Q: A threonine on one of the target's helices sits in the middle of this site, with a nanobody gathered around it. The target is a STAS/SEC14 domain-containing protein from Rhodoferax.

Target sequence: MAYTINWERNGAYICYQDRVTFAEFMGAVLEIHADINYITTKYVIHDMLAASELDFSGLDMTAMVAHELGARFTNPGVRPAVVSSDPNMEASTRAFSDLTRLEVGFFSTVAQARAWVTAAPAQ

Starting nanobody: QVQLQESGGGLVQPGGSLRLSCAASGSKLPHYLMGWYRQPPGKQREWVATIIGREIRVYADSVKGRFAISRDNAKNTVYLQMNDLKPEDTAVYYCNAFVRGQRSWGQGTQVTVSS

This is the structural model for those sequences.
Amino acid sequence: MAYTINWERNGAYICYQDRVTFAEFMGAVLEIHADINYITTKYVIHDMLAASELDFSGLDMTAMVAHELGARFTNPGVRPAVVSSDPNMEASTRAFSDLTRLEVGFFSTVAQARAWVTAAPAQ
Amino acid sequence: QVQLQESGGGLVQPGGSLRLSCAASGSKLPHYLMGWYRQPPGKQREWVATIIGREIRVYADSVKGRFAISRDNAKNTVYLQMNDLKPEDTAVYYCNAFVRGQRSWGQGTQVTVSS
Repeated sequence: MAYTINWERNGAYICYQDRVTFAEFMGAVLEIHADINYITTKYVIHDMLAASELDFSGLDMTAMVAHELGARFTNPGVRPAVVSSDPNMEASTRAFSDLTRLEVGFFSTVAQARAWVTAAPAQ
Repeated sequence: QVQLQESGGGLVQPGGSLRLSCAASGSKLPHYLMGWYRQPPGKQREWVATIIGREIRVYADSVKGRFAISRDNAKNTVYLQMNDLKPEDTAVYYCNAFVRGQRSWGQGTQVTVSS
């Protein structure tokens, strides 16, 4: 299984493992946004450190942005964070952040992401 | 229901330029999200560029600095200016729009970069 969703008191923690395609990542995002827990969610952490391969050749940035903007009508306060050492993932995260005008955290460790999602947002 | 029609494709030599157009009809959507995609021969469709509003634009790394997406809301049209074209840019180019969470695709326009 490419990912496991772990619901936490105030957020979601997704652990990605083995080979992960964009379709599987998008599937995880859609599953989170459709869950009743999302209404009260404060953060989503995408932990990709256990993924041995990230195959985002199927990247669909326009769809990602469209779905995120739609989900924000339901819950505008969610803080998304990505944990990865992959430069292509960092570039994709920045492109997404630019298009949505959202602050999206990008970190090399889960501890950094957890510290960030619990901190007060920058002004 | 929005309908999209691409135009402006053709045969061009490496280093050349083309400007693709994507005209929308059936609805006027000043806040709509538009994208360009391409499908190279024998490969899956891949994202090229996205525009939201008038000025927020993002590109795939393979086209940054060479392609520019823009829009003319009066004509309900989105453009893709393609400069410094390379053989690897050969593909059918598609536009899409998201309207209230629903995606609409155009029919595609062929771009061939060959000497």

How do the two meet?

A: All structures and outcomes here come from computational prediction, and none from an assay. Numbering runs sequentially along each chain, not by an antibody scheme. The threonine is the target's Thr62, surrounded by the binder's Leu33, Tyr37, Thr50 and Phe98. The binder's Tyr37 and Arg103 engage the target's Asp60, Trp47 lies against its Leu59 and Met61, and Ile56 and Val58 against its Leu99.

Q: Each mutant is made from the current lead and compared with it. What does L33S do in the binder's CDR1?

A: Computed binding goes down sharply. Leu33 rests against the target's Thr62, Val65 and Ala66, and with serine there is no reliable pose. A small polar side chain probably cannot cover this largely nonpolar stretch of helix.

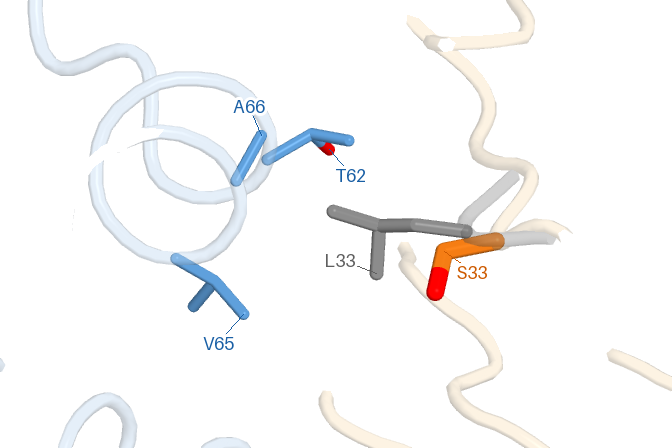
L33S is overlaid on the earlier pose beside Thr62, Val65 and Ala66, with the old side chain gray, the new one orange and target residues blue. These views use one predicted model apiece and draw its polar contacts as dashes; the text goes by what most predictions agree on, which may be fewer bonds.

Q: And R103M, in CDR3?

A: The modelled interaction gets much weaker. Arg103 forms a salt bridge with the target's Asp60, which uncharged methionine cannot do. The mutant has no dependable placement, so the cause is uncertain.

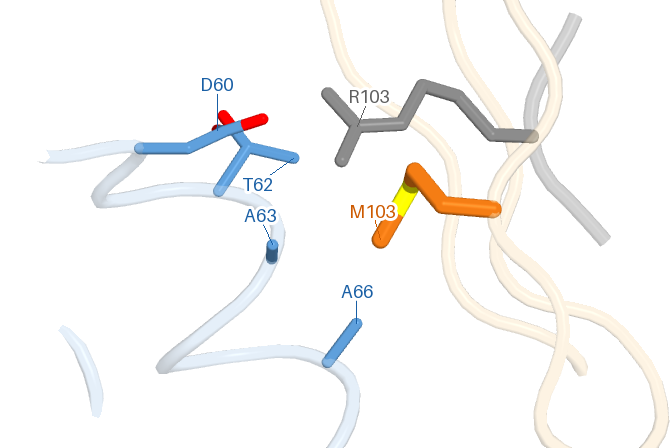
R103M is shown with the target's Asp60, Thr62, Ala63 and Ala66.

Q: What about I56F, in CDR2?

A: Computed binding goes down. Ile56 lies against the target's Leu99 and Arg101, whereas phenylalanine leaves the pose uncertain. A rigid ring may fit poorly where this helix gives way to a loop.

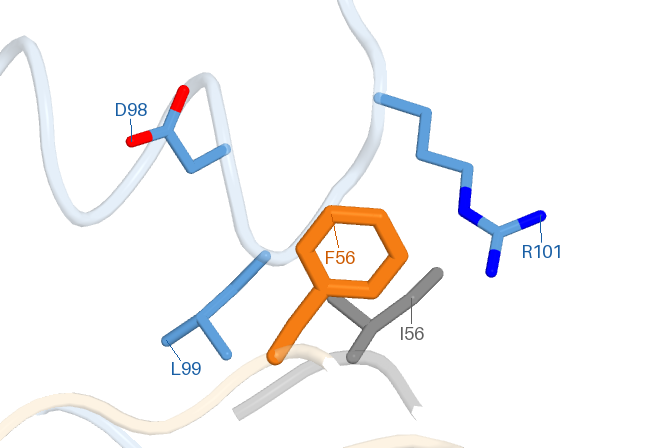
I56F is shown near the target's Asp98, Leu99 and Arg101.

Q: How does R103I fare?

A: It makes the modelled interaction far weaker. Isoleucine cannot pair with the target's Asp60 as arginine does, and no trustworthy pose emerges. As with methionine, a hydrophobic side chain seems ill suited here.

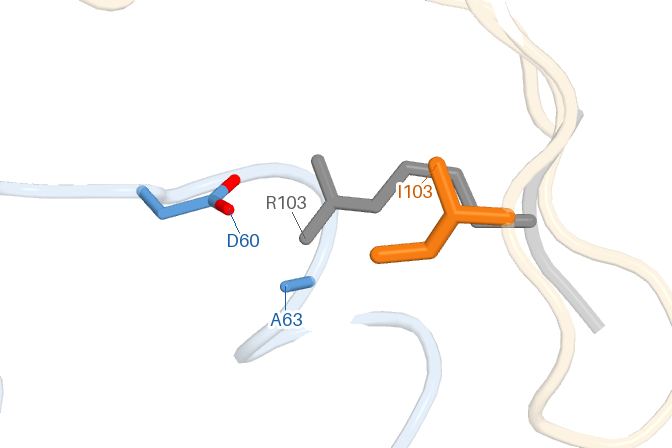
R103I is laid onto the earlier pose near the target's Asp60 and Ala63.

Q: What happens with I56R?

A: Computed binding goes up greatly, and this mutant becomes the current lead. Arg56 keeps isoleucine's contacts with the target's Leu99 and Arg101 and adds a hydrogen bond to the Leu99 backbone. That bond plausibly outweighs the nearby positive charge of Arg101.

Elsewhere, the binder's Ile52 now reaches Leu99, and Trp47 gains contact with Asp60 and a hydrogen bond to Thr62. Tyr37 gives up its bond to the Thr62 backbone.

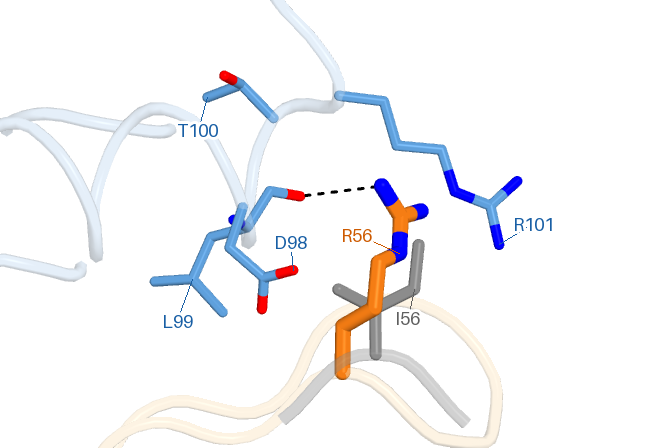
I56R is shown with the target's Asp98, Leu99, Thr100 and Arg101.

Q: From that lead, what does R56L do?

A: The modelled interaction weakens substantially, so Arg56 stays. Leucine still touches the target's Leu99 and Arg101 and removes the like-charge pairing, but loses the backbone hydrogen bond. This supports the idea that arginine's polar tip matters.

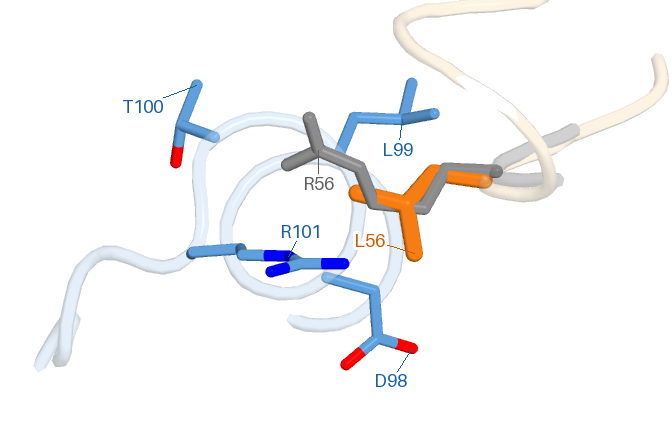
R56L is shown with the target's Asp98, Leu99, Thr100 and Arg101.

Q: And V58I, further along CDR2?

A: Computed binding is about level, and valine is retained. Val58 meets the target's Ala95 and Leu99. The larger isoleucine trades Ala95 for Met61, while the binder's Thr50 loses touch with Leu99. The nonpolar contact seems to be redistributed without net benefit.

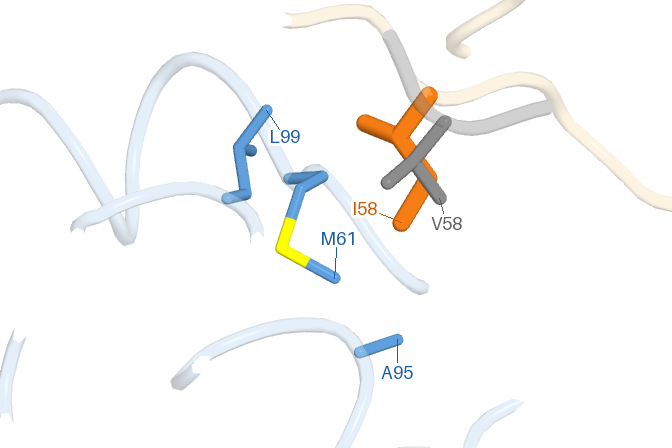
V58I is shown among the target's Met61, Ala95 and Leu99.

Q: What comes of L33I?

A: The modelled interaction is essentially unchanged, and the lead keeps leucine. Isoleucine holds the target's Val65 and Ala66 but lets go of Thr62. The binder's Ile52 picks up Val65, which may compensate.

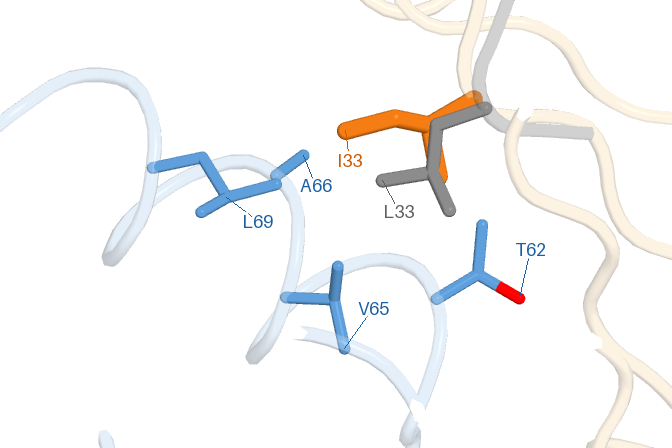
L33I is shown beside the target's Thr62, Val65, Ala66 and Leu69.

Q: What about G35D, in CDR1?

A: Computed binding goes down steeply. Gly35 only grazes the target's Thr62, and with aspartate the complex cannot be placed reliably. The substitution probably forces bulk and charge into a tight space, not far from the target's negative Asp60.

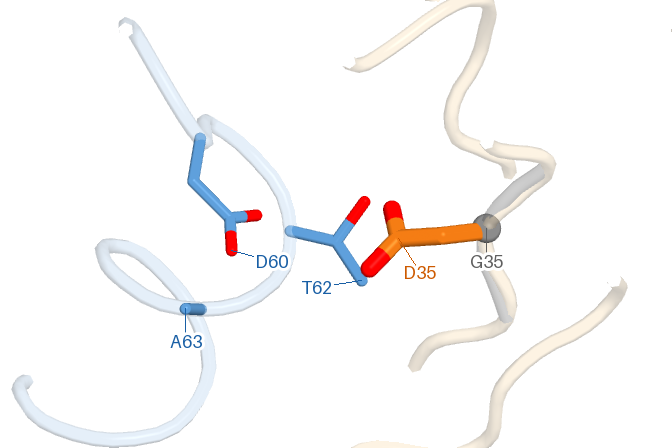
G35D is overlaid on the earlier pose with the target's Asp60, Thr62 and Ala63.

Q: How does T50S turn out, in CDR2?

A: The modelled interaction gets weaker. Thr50 hydrogen bonds to the side chain and backbone of the target's Thr62 and nestles against Thr62 and Leu99. Serine keeps only the side-chain bond, and the binder's Trp47 loses its Asp60 contact and its bond to Thr62. Threonine's methyl group likely fills space and orients the hydroxyl.

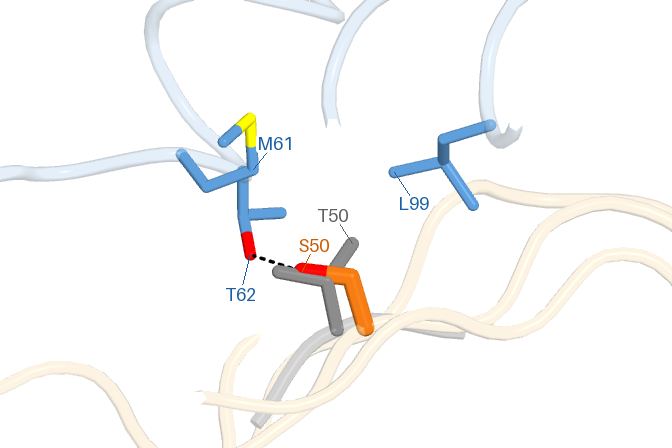
T50S is shown with the target's Met61, Thr62 and Leu99.

Q: And N96H, at the base of CDR3?

A: Computed binding goes down by a wide margin. Asparagine and histidine both just brush the target's Thr62, but the binder's Tyr37 loses its hydrogen bond to that residue. The ring may disturb its neighbours, though the contacts hardly explain so large a drop.

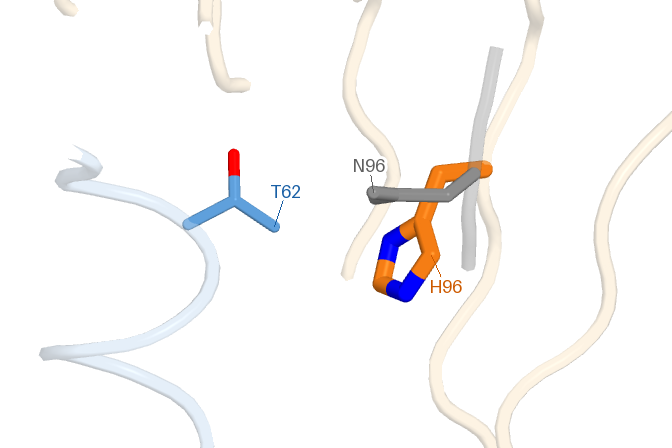
N96H is shown next to the target's Thr62.

Q: What does I52P do in CDR2?

A: It leaves the modelled interaction much weaker. Ile52 leans on the target's Leu99, and the proline mutant has no well-defined pose. Proline restricts the backbone and lacks an amide hydrogen, so it may distort the segment carrying Thr50 and Arg56.

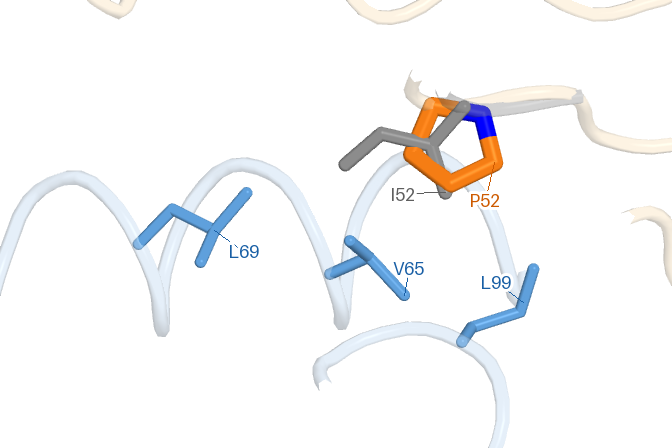
I52P is shown near the target's Val65, Leu69 and Leu99.

Q: What about F98L, in CDR3?

A: Computed binding goes down. Phe98 spans the target's Thr62, Ala63 and Ala66, while leucine misses Ala63, and the binder's Tyr37 loses its bond to Thr62. A broad ring probably covers the flat surface left by the alanines better.

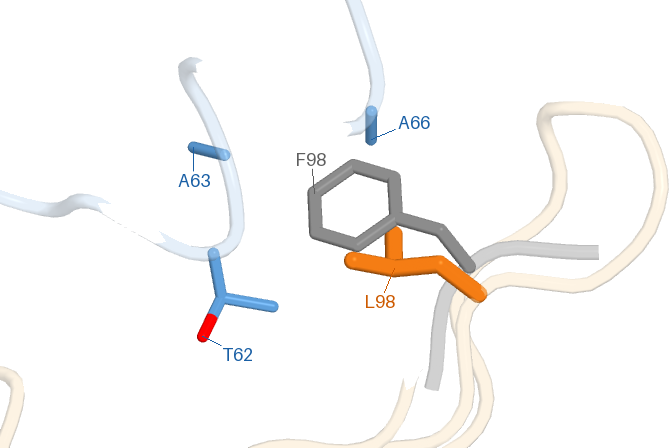
F98L is shown against the target's Thr62, Ala63 and Ala66.

Q: How does R103E fare?

A: The modelled interaction gets stronger, making this mutant the current lead. The salt bridge to the target's Asp60 disappears, and Glu103 makes no lasting contact with the target. The binder's Tyr37 also loses its bond to Thr62, and Phe98 its contact with Ala63.

These contacts do not explain the gain, but the salt bridge is evidently dispensable in this design. The position may prefer a charged, water-friendly residue, although methionine and isoleucine were tried before Arg56 was present.

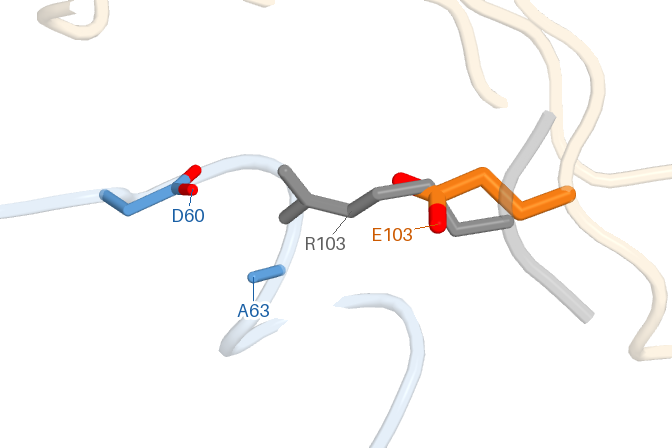
R103E is shown with the target's Asp60 and Ala63.

Q: With Arg56 and Glu103 in place, what does L33I do?

A: This time computed binding goes down. Isoleucine again keeps the target's Val65 and Ala66 and loses Thr62. The binder's Ile52 gains Val65 and Phe98 regains Ala63, but Val58 slips off Ala95. A substitution that is neutral in one design can be costly in a close relative.

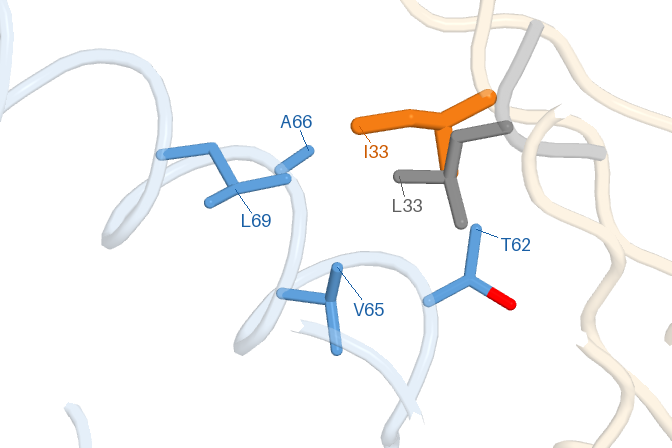
L33I is shown with the target's Thr62, Val65, Ala66 and Leu69.

Q: And M34L, next door?

A: The modelled interaction becomes far weaker. Either side chain has only a marginal contact with the target's Thr62, yet the pose moves and the binder's Val58 loses Ala95. This position usually points into the nanobody's core, so the effect is probably indirect.

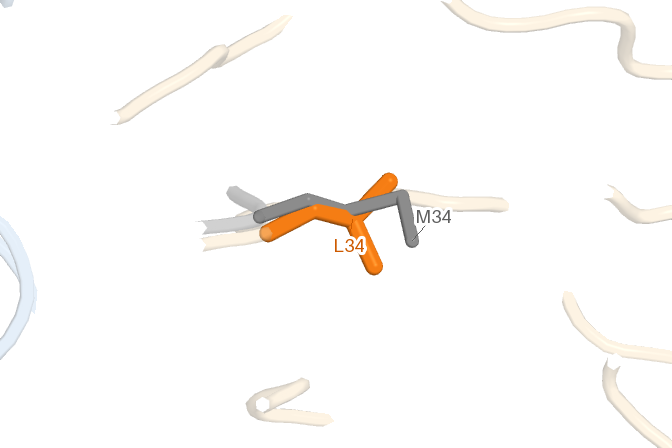
M34L is shown with no target residue close enough to draw.

Q: What happens with L33V?

A: Computed binding goes down here. Valine touches the target's Thr62, Val65 and Ala66 just as leucine does, and the binder's Val58 and Phe98 even gain Met61 and Ala63, respectively. The contacts give no clear reason, though leucine's shape may fit the helix more snugly.

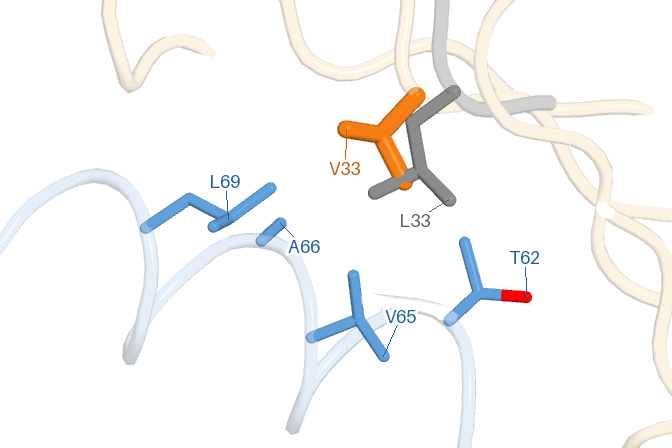
L33V is shown beside the target's Thr62, Val65, Ala66 and Leu69.

Q: What about E55D, in CDR2?

A: The modelled interaction holds roughly steady, so Glu55 stays. Neither side chain engages the target consistently, and shortening it while keeping its charge apparently matters little.

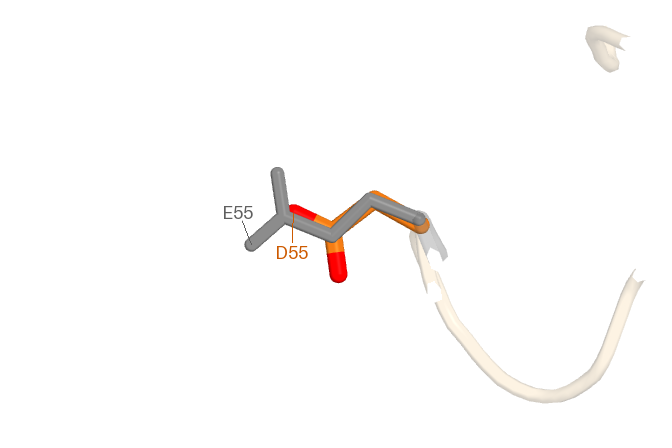
E55D is shown with no target residue near enough to include.

Q: And T50Y?

A: Computed binding goes down heavily. Thr50's hydrogen bonds to the target's Thr62 and its fit against Leu99 give way to an unresolved pose. Tyrosine also has a hydroxyl, but on a ring that is probably too large for this space.

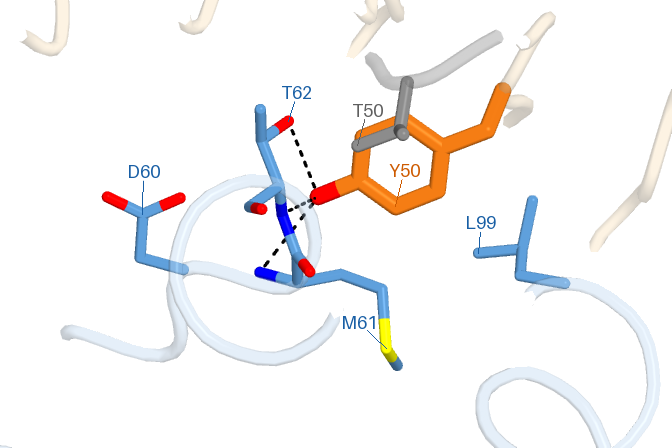
T50Y is shown with the target's Asp60, Met61, Thr62 and Leu99.

Q: Which design is best overall?

A: It is I56R+R103E, with a confidently predicted interface and computed binding far above the start.

Final nanobody: QVQLQESGGGLVQPGGSLRLSCAASGSKLPHYLMGWYRQPPGKQREWVATIIGRERRVYADSVKGRFAISRDNAKNTVYLQMNDLKPEDTAVYYCNAFVRGQESWGQGTQVTVSS

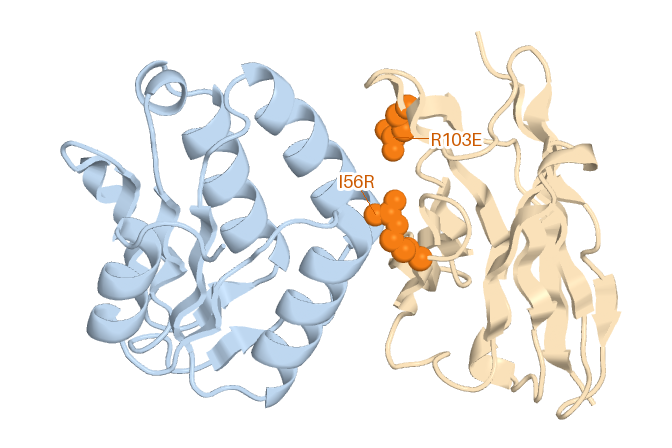
The final complex shows the target in pale blue, the binder in pale orange and the side chains that differ from the start as orange spheres.

Q: What does this target want from a binder?

A: The predictions favor a close fit around the target's Thr62. On the binder, that means threonine at 50 for hydrogen bonding and packing, with leucine at 33 and phenylalanine at 98 covering the helix. The binder's Tyr37 and Trp47 add aromatic contact and hydrogen bonds around the target's Asp60 and Thr62, though neither was varied.

Around the target's Leu99, they favor isoleucine at binder position 52, valine or isoleucine at 58, and arginine at 56, which reaches the backbone. At 103, glutamate is preferred despite having no stable contact.

They disfavor smaller side chains at 33 and 98, serine or tyrosine at 50, proline at 52, and purely hydrophobic residues at 56 or 103. They also favor leaving the binder's Met34, Gly35 and Asn96 alone: these hardly touch the target, yet the substitution tried at each sharply lowers computed binding.